Designing a minibinder for cytochrome c oxidase assembly factor 6

The target is cytochrome c oxidase assembly factor 6 from Hexacorallia, or possibly one domain of it.

Target sequence: MPAPTGEERKKCHAARDNYFACLKSNGNEESACAKEKDQYTAVCPAAWVSYFARKRVYDEYKKKLNEEGFLLTEEQPSKSKQ

The starting binder, a helical protein of 67 residues: SPEARAIAREALSLGRQNLSPAQLRRFTRIVRKAARKGPDMLREVLDALMEASDIDKMIAELEKMVN

The two are predicted to dock like this:
Amino acid sequence: MPAPTGEERKKCHAARDNYFACLKSNGNEESACAKEKDQYTAVCPAAWVSYFARKRVYDEYKKKLNEEGFLLTEEQPSKSKQ
Amino acid sequence: SPEARAIAREALSLGRQNLSPAQLRRFTRIVRKAARKGPDMLREVLDALMEASDIDKMIAELEKMVN
Repeated sequence: MPAPTGEERKKCHAARDNYFACLKSNGNEESACAKEKDQYTAVCPAAWVSYFARKRVYDEYKKKLNEEGFLLTEEQPSKSKQ
Repeated sequence: SPEARAIAREALSLGRQNLSPAQLRRFTRIVRKAARKGPDMLREVLDALMEASDIDKMIAELEKMVN
């Protein structure tokens, strides 16, 4: 399988970003973004689609963990840098 | 560690899909070195592979990071 070109990578990334933006605007409702999902899966290899889906879940988990840590830090007495 | 081995396996699988043979040889060495540093470094390597716009620049930067 030949390596994807820079243009193919750009098309895949753009379609991914469009689909994820649609999900964000629609409360992660995939049925509201079926057209965007079809365009995304048409230009991105299936292994990439799977990777980006897992990465999105992982990134959301990490973001939530950081926000919880930020909230915990705010509720605790401030300390000078150690 | 089992986590590092799993990430490394995925990185090499996706590398074969993304890289020329010459790029893959350099990337494989990067993955091996990153595996010795732990799963967090491997995740950075994998993310760089999948997000980079300039593959050769990405490989050069990763070589500096893991050496």

The site is mostly helical, combining the target's aromatic Trp48, Tyr51, Phe52 and Tyr58 with its basic Arg9, Arg16, Arg54 and Lys55. The binder meets it mainly through helices 1 and 3.

All structures here are computed, and every verdict on binding is a prediction drawn from a modelled interface, not a measurement. Each candidate makes replacements in the template, the best binder design so far.

Problem. What does p.Leu49Tyr do in helix 3?

Solution. Predicted binding is about the same, and the template stays. Both residues hydrogen-bond to target Arg9 through the backbone, which may explain the tolerance. Binder Asn18 also gains a contact with target Pro4.

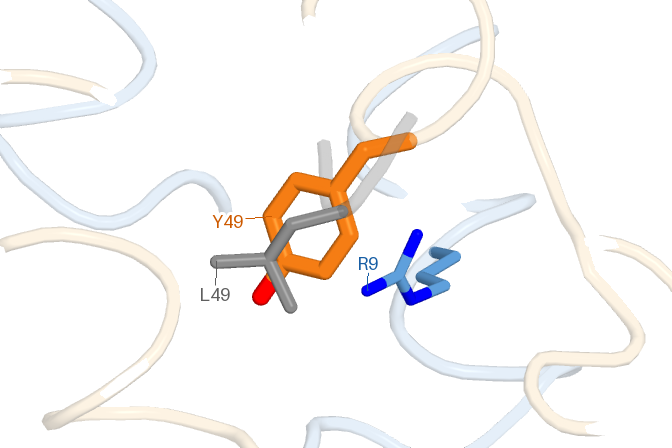
The p.Leu49Tyr replacement beside target Arg9, with the old side chain gray, the new one orange and the target blue. The close-ups each come from a single predicted structure, whose polar contacts are dashed; only those that persist from model to model count as bonds in the text.

Problem. How does p.Asp47Glu, a longer acid in helix 3, fare?

Solution. Predicted affinity rises, and this becomes the template. Either acid lies against target Lys55 and forms a salt bridge with it. The extra methylene may let the charges meet more comfortably.

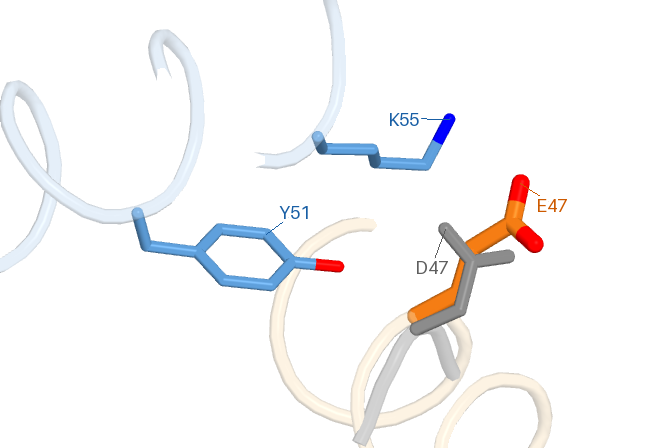
The p.Asp47Glu replacement with target Tyr51 and Lys55.

Problem. What follows from p.Ile55Tyr in helix 4?

Solution. The candidate is predicted to bind far worse. Isoleucine only brushes target Arg9, yet with tyrosine the binder cannot be placed reliably. Perhaps the ring is too bulky here.

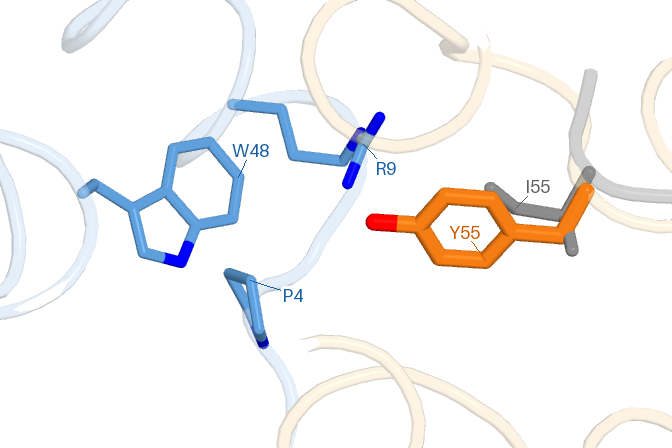
The p.Ile55Tyr variant laid onto the earlier pose, with target Pro4, Arg9 and Trp48.

Problem. And p.Asn18Gln, a longer amide in helix 1?

Solution. This is expected to be a stronger binder, and Gln18 is carried forward. Like the template's asparagine, it hydrogen-bonds to target Arg9 and rests on Trp48, so its reach may simply improve the geometry.

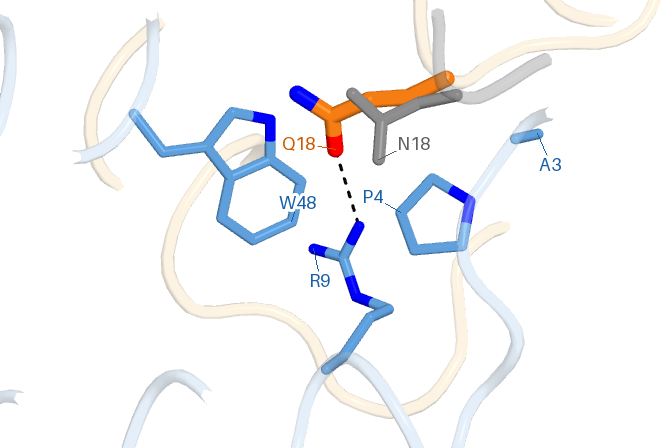
The p.Asn18Gln replacement with target Ala3, Pro4, Arg9 and Trp48.

Problem. What happens with p.Arg43Ile/p.Leu49Glu/p.Ile55Asp, across helices 3 and 4?

Solution. Predicted affinity falls sharply, and no dependable pose emerges. The candidate removes an arginine that hydrogen-bonds to and lies against target Tyr58, and puts acids at positions beside target Arg9. Opposite charges nearby evidently guarantee nothing, though no single replacement can be blamed.

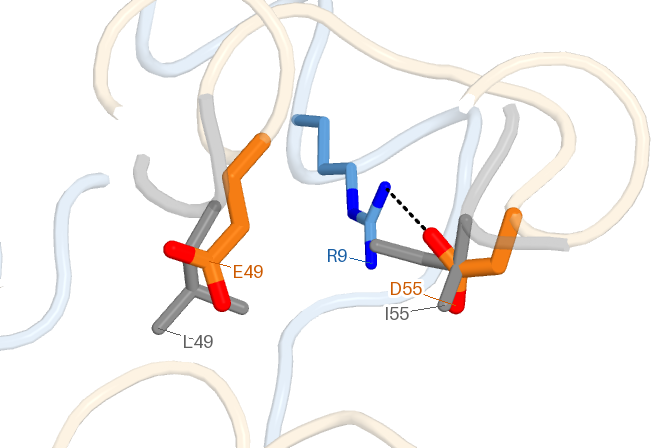
The p.Leu49Glu/p.Ile55Asp replacements with target Arg9.

Problem. How does helix 3 take p.Asp40Thr/p.Glu47Asp/p.Leu49Gln?

Solution. Predicted binding is much weaker. Position 40 loses a faint touch on target Tyr58, while Gln49 keeps the backbone bond to Arg9. Binder Asp47 still lies against target Lys55 and gains a hydrogen bond to Tyr51, but loses the salt bridge, which may contribute to the decline.

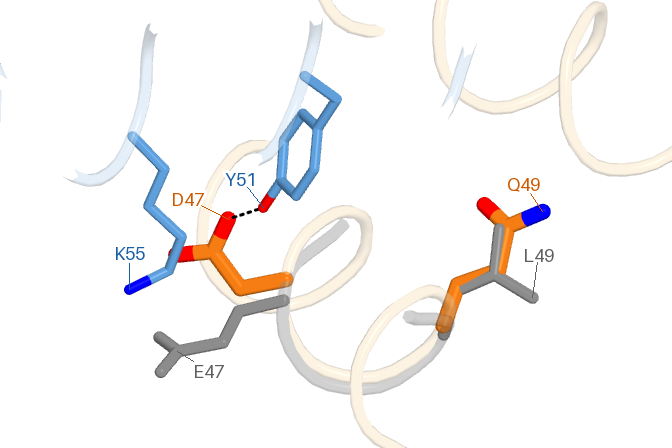
The p.Glu47Asp/p.Leu49Gln replacements with target Tyr51 and Lys55.

Problem. What about p.Leu14Met/p.Arg43Gln/p.Glu47Asp, spanning helices 1 and 3?

Solution. Predicted affinity falls. Met14 keeps leucine's contact with target Ala47 but loses Tyr51. Gln43 gives up target Tyr58 and merely grazes Tyr51. Asp47 retains the salt bridge to target Lys55 and adds a hydrogen bond to Tyr51. Lost packing is a plausible cause, but the effects cannot be separated.

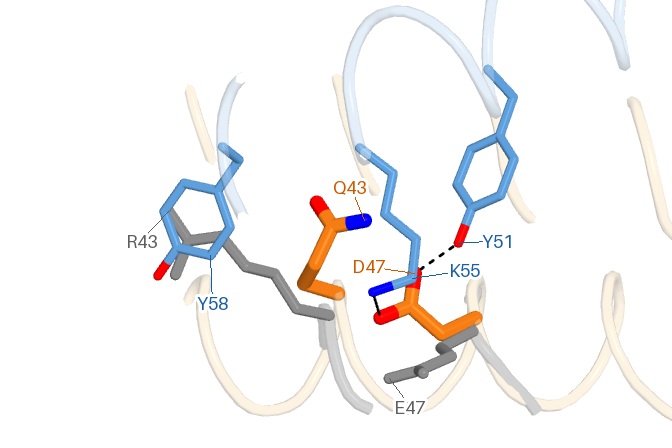
The p.Arg43Gln/p.Glu47Asp replacements with target Tyr51, Lys55 and Tyr58.

Problem. What does p.Leu14Gln do?

Solution. The candidate is expected to be a far weaker binder. Leucine sits against target Ala47 and Tyr51, whereas glutamine yields no trustworthy pose. This template may depend on that nonpolar contact.

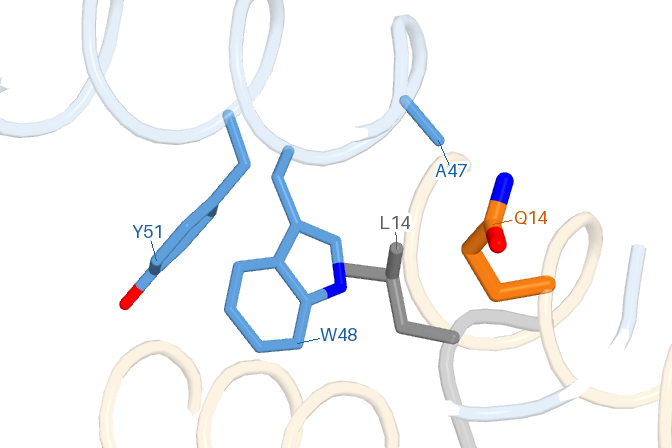
The p.Leu14Gln replacement with target Ala47, Trp48 and Tyr51.

Problem. How does helix 1 respond to p.Leu14Tyr/p.Gln17Ser/p.Gln18Tyr?

Solution. Predicted affinity falls steeply, and the binder's placement becomes uncertain. In the template, Leu14 meets target Ala47 and Tyr51, Gln17 skims the target's N-terminus, Ala47 and Trp48, and Gln18 engages target Arg9 and Trp48. The new rings may crowd this patch, though no replacement is isolated.

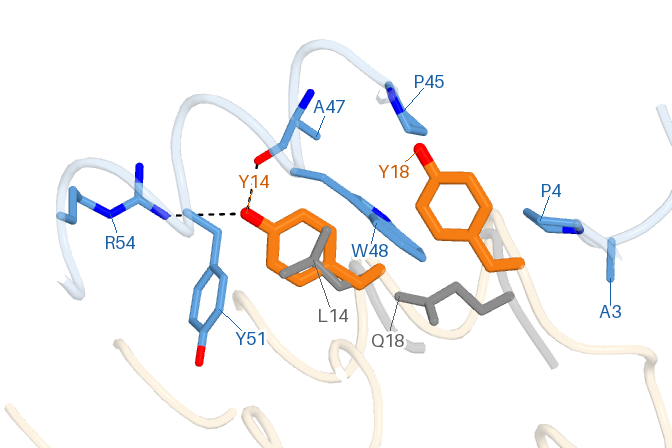
The p.Leu14Tyr/p.Gln18Tyr replacements with target residues including Pro4, Ala47, Trp48 and Tyr51.

Problem. What comes of p.Glu10Phe, also in helix 1?

Solution. Predicted binding is far weaker, with no reliable pose. Glu10 forms a salt bridge with target Arg54 that phenylalanine cannot make, suggesting that this pair helps hold the helix in place.

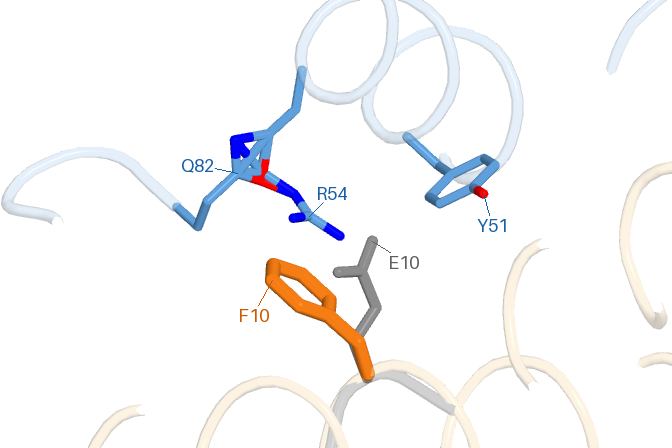
The p.Glu10Phe variant laid onto the earlier pose, with target Tyr51, Arg54 and Gln82.

Problem. What does p.Ser53Leu do in the loop after helix 3?

Solution. The candidate is predicted to bind better and becomes the template. Serine has no lasting target contact, while leucine settles against target Arg9 and Lys10. Both carry hydrocarbon stems beneath their charged tips, which probably offer leucine a nonpolar surface.

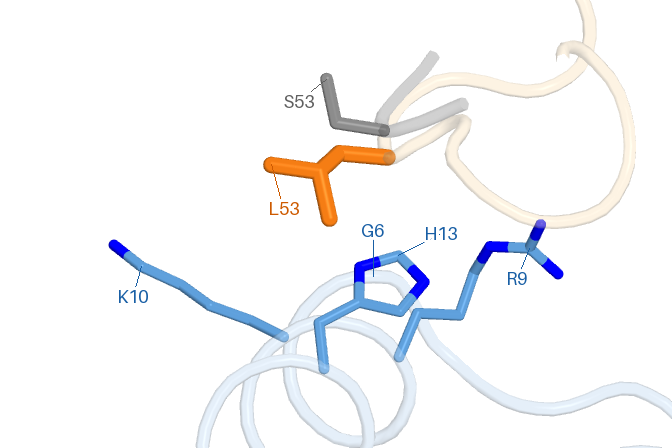
The p.Ser53Leu replacement with target Gly6, Arg9, Lys10 and His13.

Problem. And p.Lys37Tyr in helix 2?

Solution. Predicted affinity is essentially unchanged, so Lys37 stays. Neither residue makes sustained contact with the target.

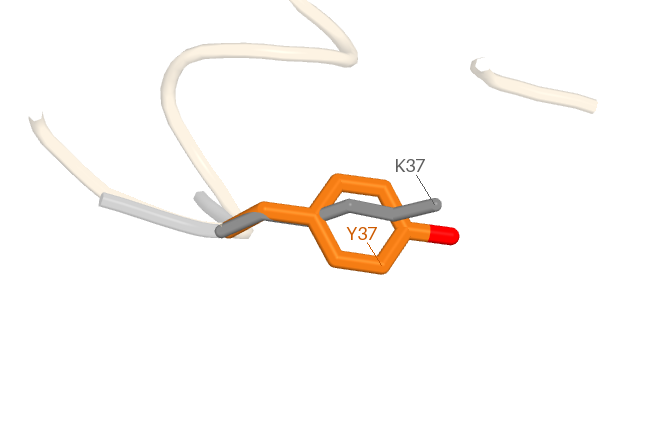
The p.Lys37Tyr replacement, with no target residue close enough to draw.

Problem. How does p.Arg43Gln fare alone?

Solution. It is predicted to bind much worse. Glutamine still lies against target Tyr58 but lacks arginine's hydrogen bond to it. Arginine's long reach and hydrogen-bonding tip therefore seem important.

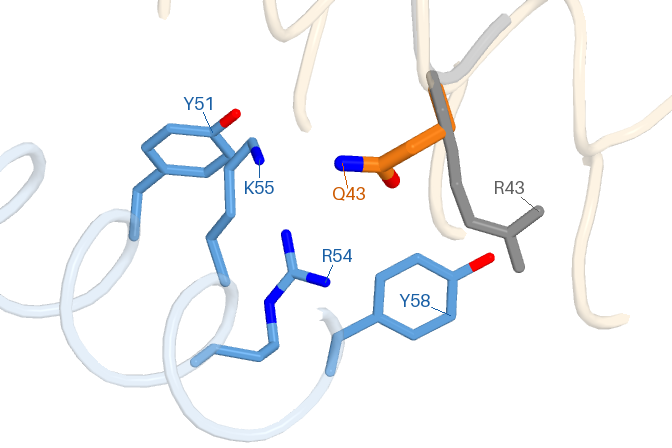
The p.Arg43Gln replacement with target Tyr51, Arg54, Lys55 and Tyr58.

Problem. What follows from p.Ala22Gly in helix 2?

Solution. Predicted binding hardly moves, and the template stands. Glycine generally loosens helices, but neither residue steadily engages the target here.

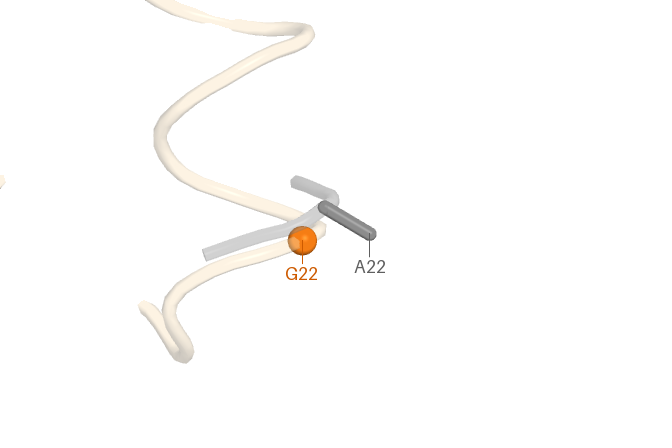
The p.Ala22Gly replacement, with no target residue near enough to show.

Problem. What happens with p.Ile55Arg?

Solution. Predicted affinity falls a long way. Where isoleucine lightly touches target Arg9, arginine brings a like charge close to it. Repulsion may outweigh a new hydrogen bond to the backbone of target Pro4. Since neutral tyrosine also fares badly, size may matter too.

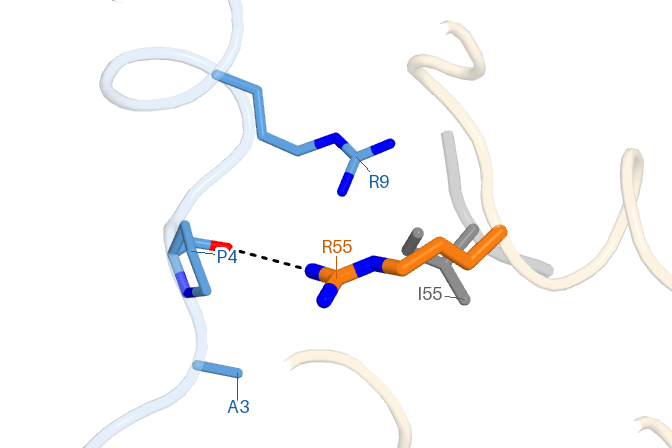
The p.Ile55Arg replacement with target Ala3, Pro4 and Arg9.

Problem. What about p.Leu14Gln/p.Ser20Thr/p.Pro39Ala, in helix 1, the following loop and helix 3?

Solution. Predicted binding is stronger, and all three replacements are kept. Gln14 trades leucine's packing against target Ala47 and Tyr51 for glancing contact with Ala47 and Trp48. Positions 20 and 39 have no persistent target contact before or after. These contacts do not explain the gain. Gln14 alone was strongly disfavored, but it now has new companions and a template containing Leu53, so its effect may depend on context.

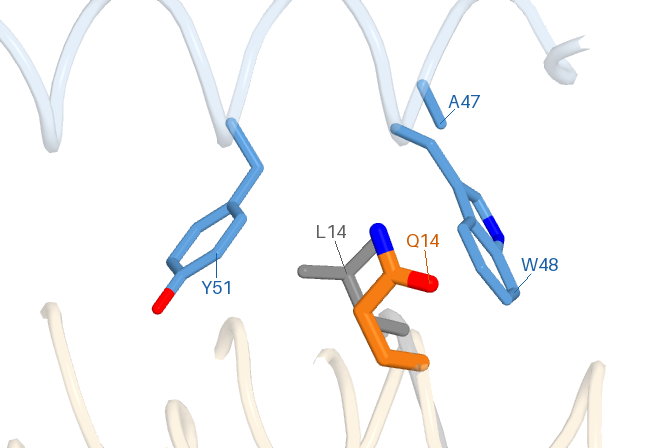
The p.Leu14Gln replacement with target Ala47, Trp48 and Tyr51.

That candidate is the best overall and is predicted to bind far better than the start, with a confidently modelled interface. It carries p.Leu14Gln/p.Asn18Gln/p.Ser20Thr/p.Pro39Ala/p.Asp47Glu/p.Ser53Leu.

Final sequence: SPEARAIAREALSQGRQQLTPAQLRRFTRIVRKAARKGADMLREVLEALMEALDIDKMIAELEKMVN

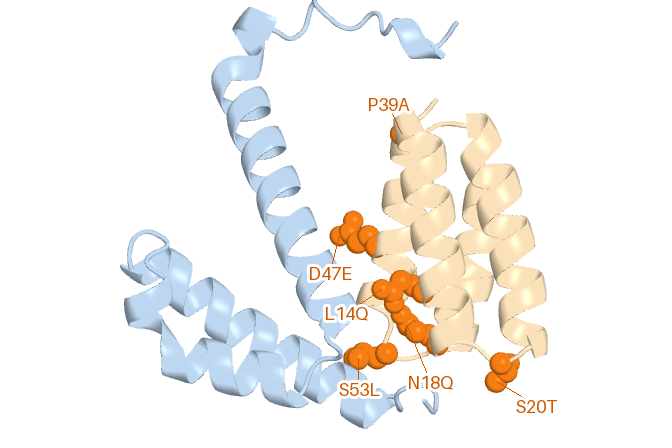
The final complex, with the target pale blue, the binder pale orange and side chains that differ from the start as orange spheres.

What, then, does this target want? The predictions favor a nonpolar center flanked by acids. Binder Leu46 rests on target Tyr51, and Met50 on target Trp48, Tyr51 and Phe52, though neither position is varied. Binder Glu10, Glu47 and the untested Glu51 pair with target Arg54, Lys55 and Arg16 respectively, with glutamate preferred to aspartate at 47. The binder's backbone hydrogen-bonds to target Arg9 from positions 49 and 52, and to His13 from 50.

Around that center, the predictions favor long hydrogen-bonding side chains: glutamine at 18 for target Arg9 and Trp48, and arginine at 43 for target Tyr58. They also favor aliphatic ones near target Arg9, with leucine at 53 and isoleucine at 55. They argue against giving up Glu10 or Arg43, or putting a bulky or positive residue at 55. Binder positions 22, 37 and 49 tolerate the single replacements tried, while position 14 needs judging alongside the rest of the sequence.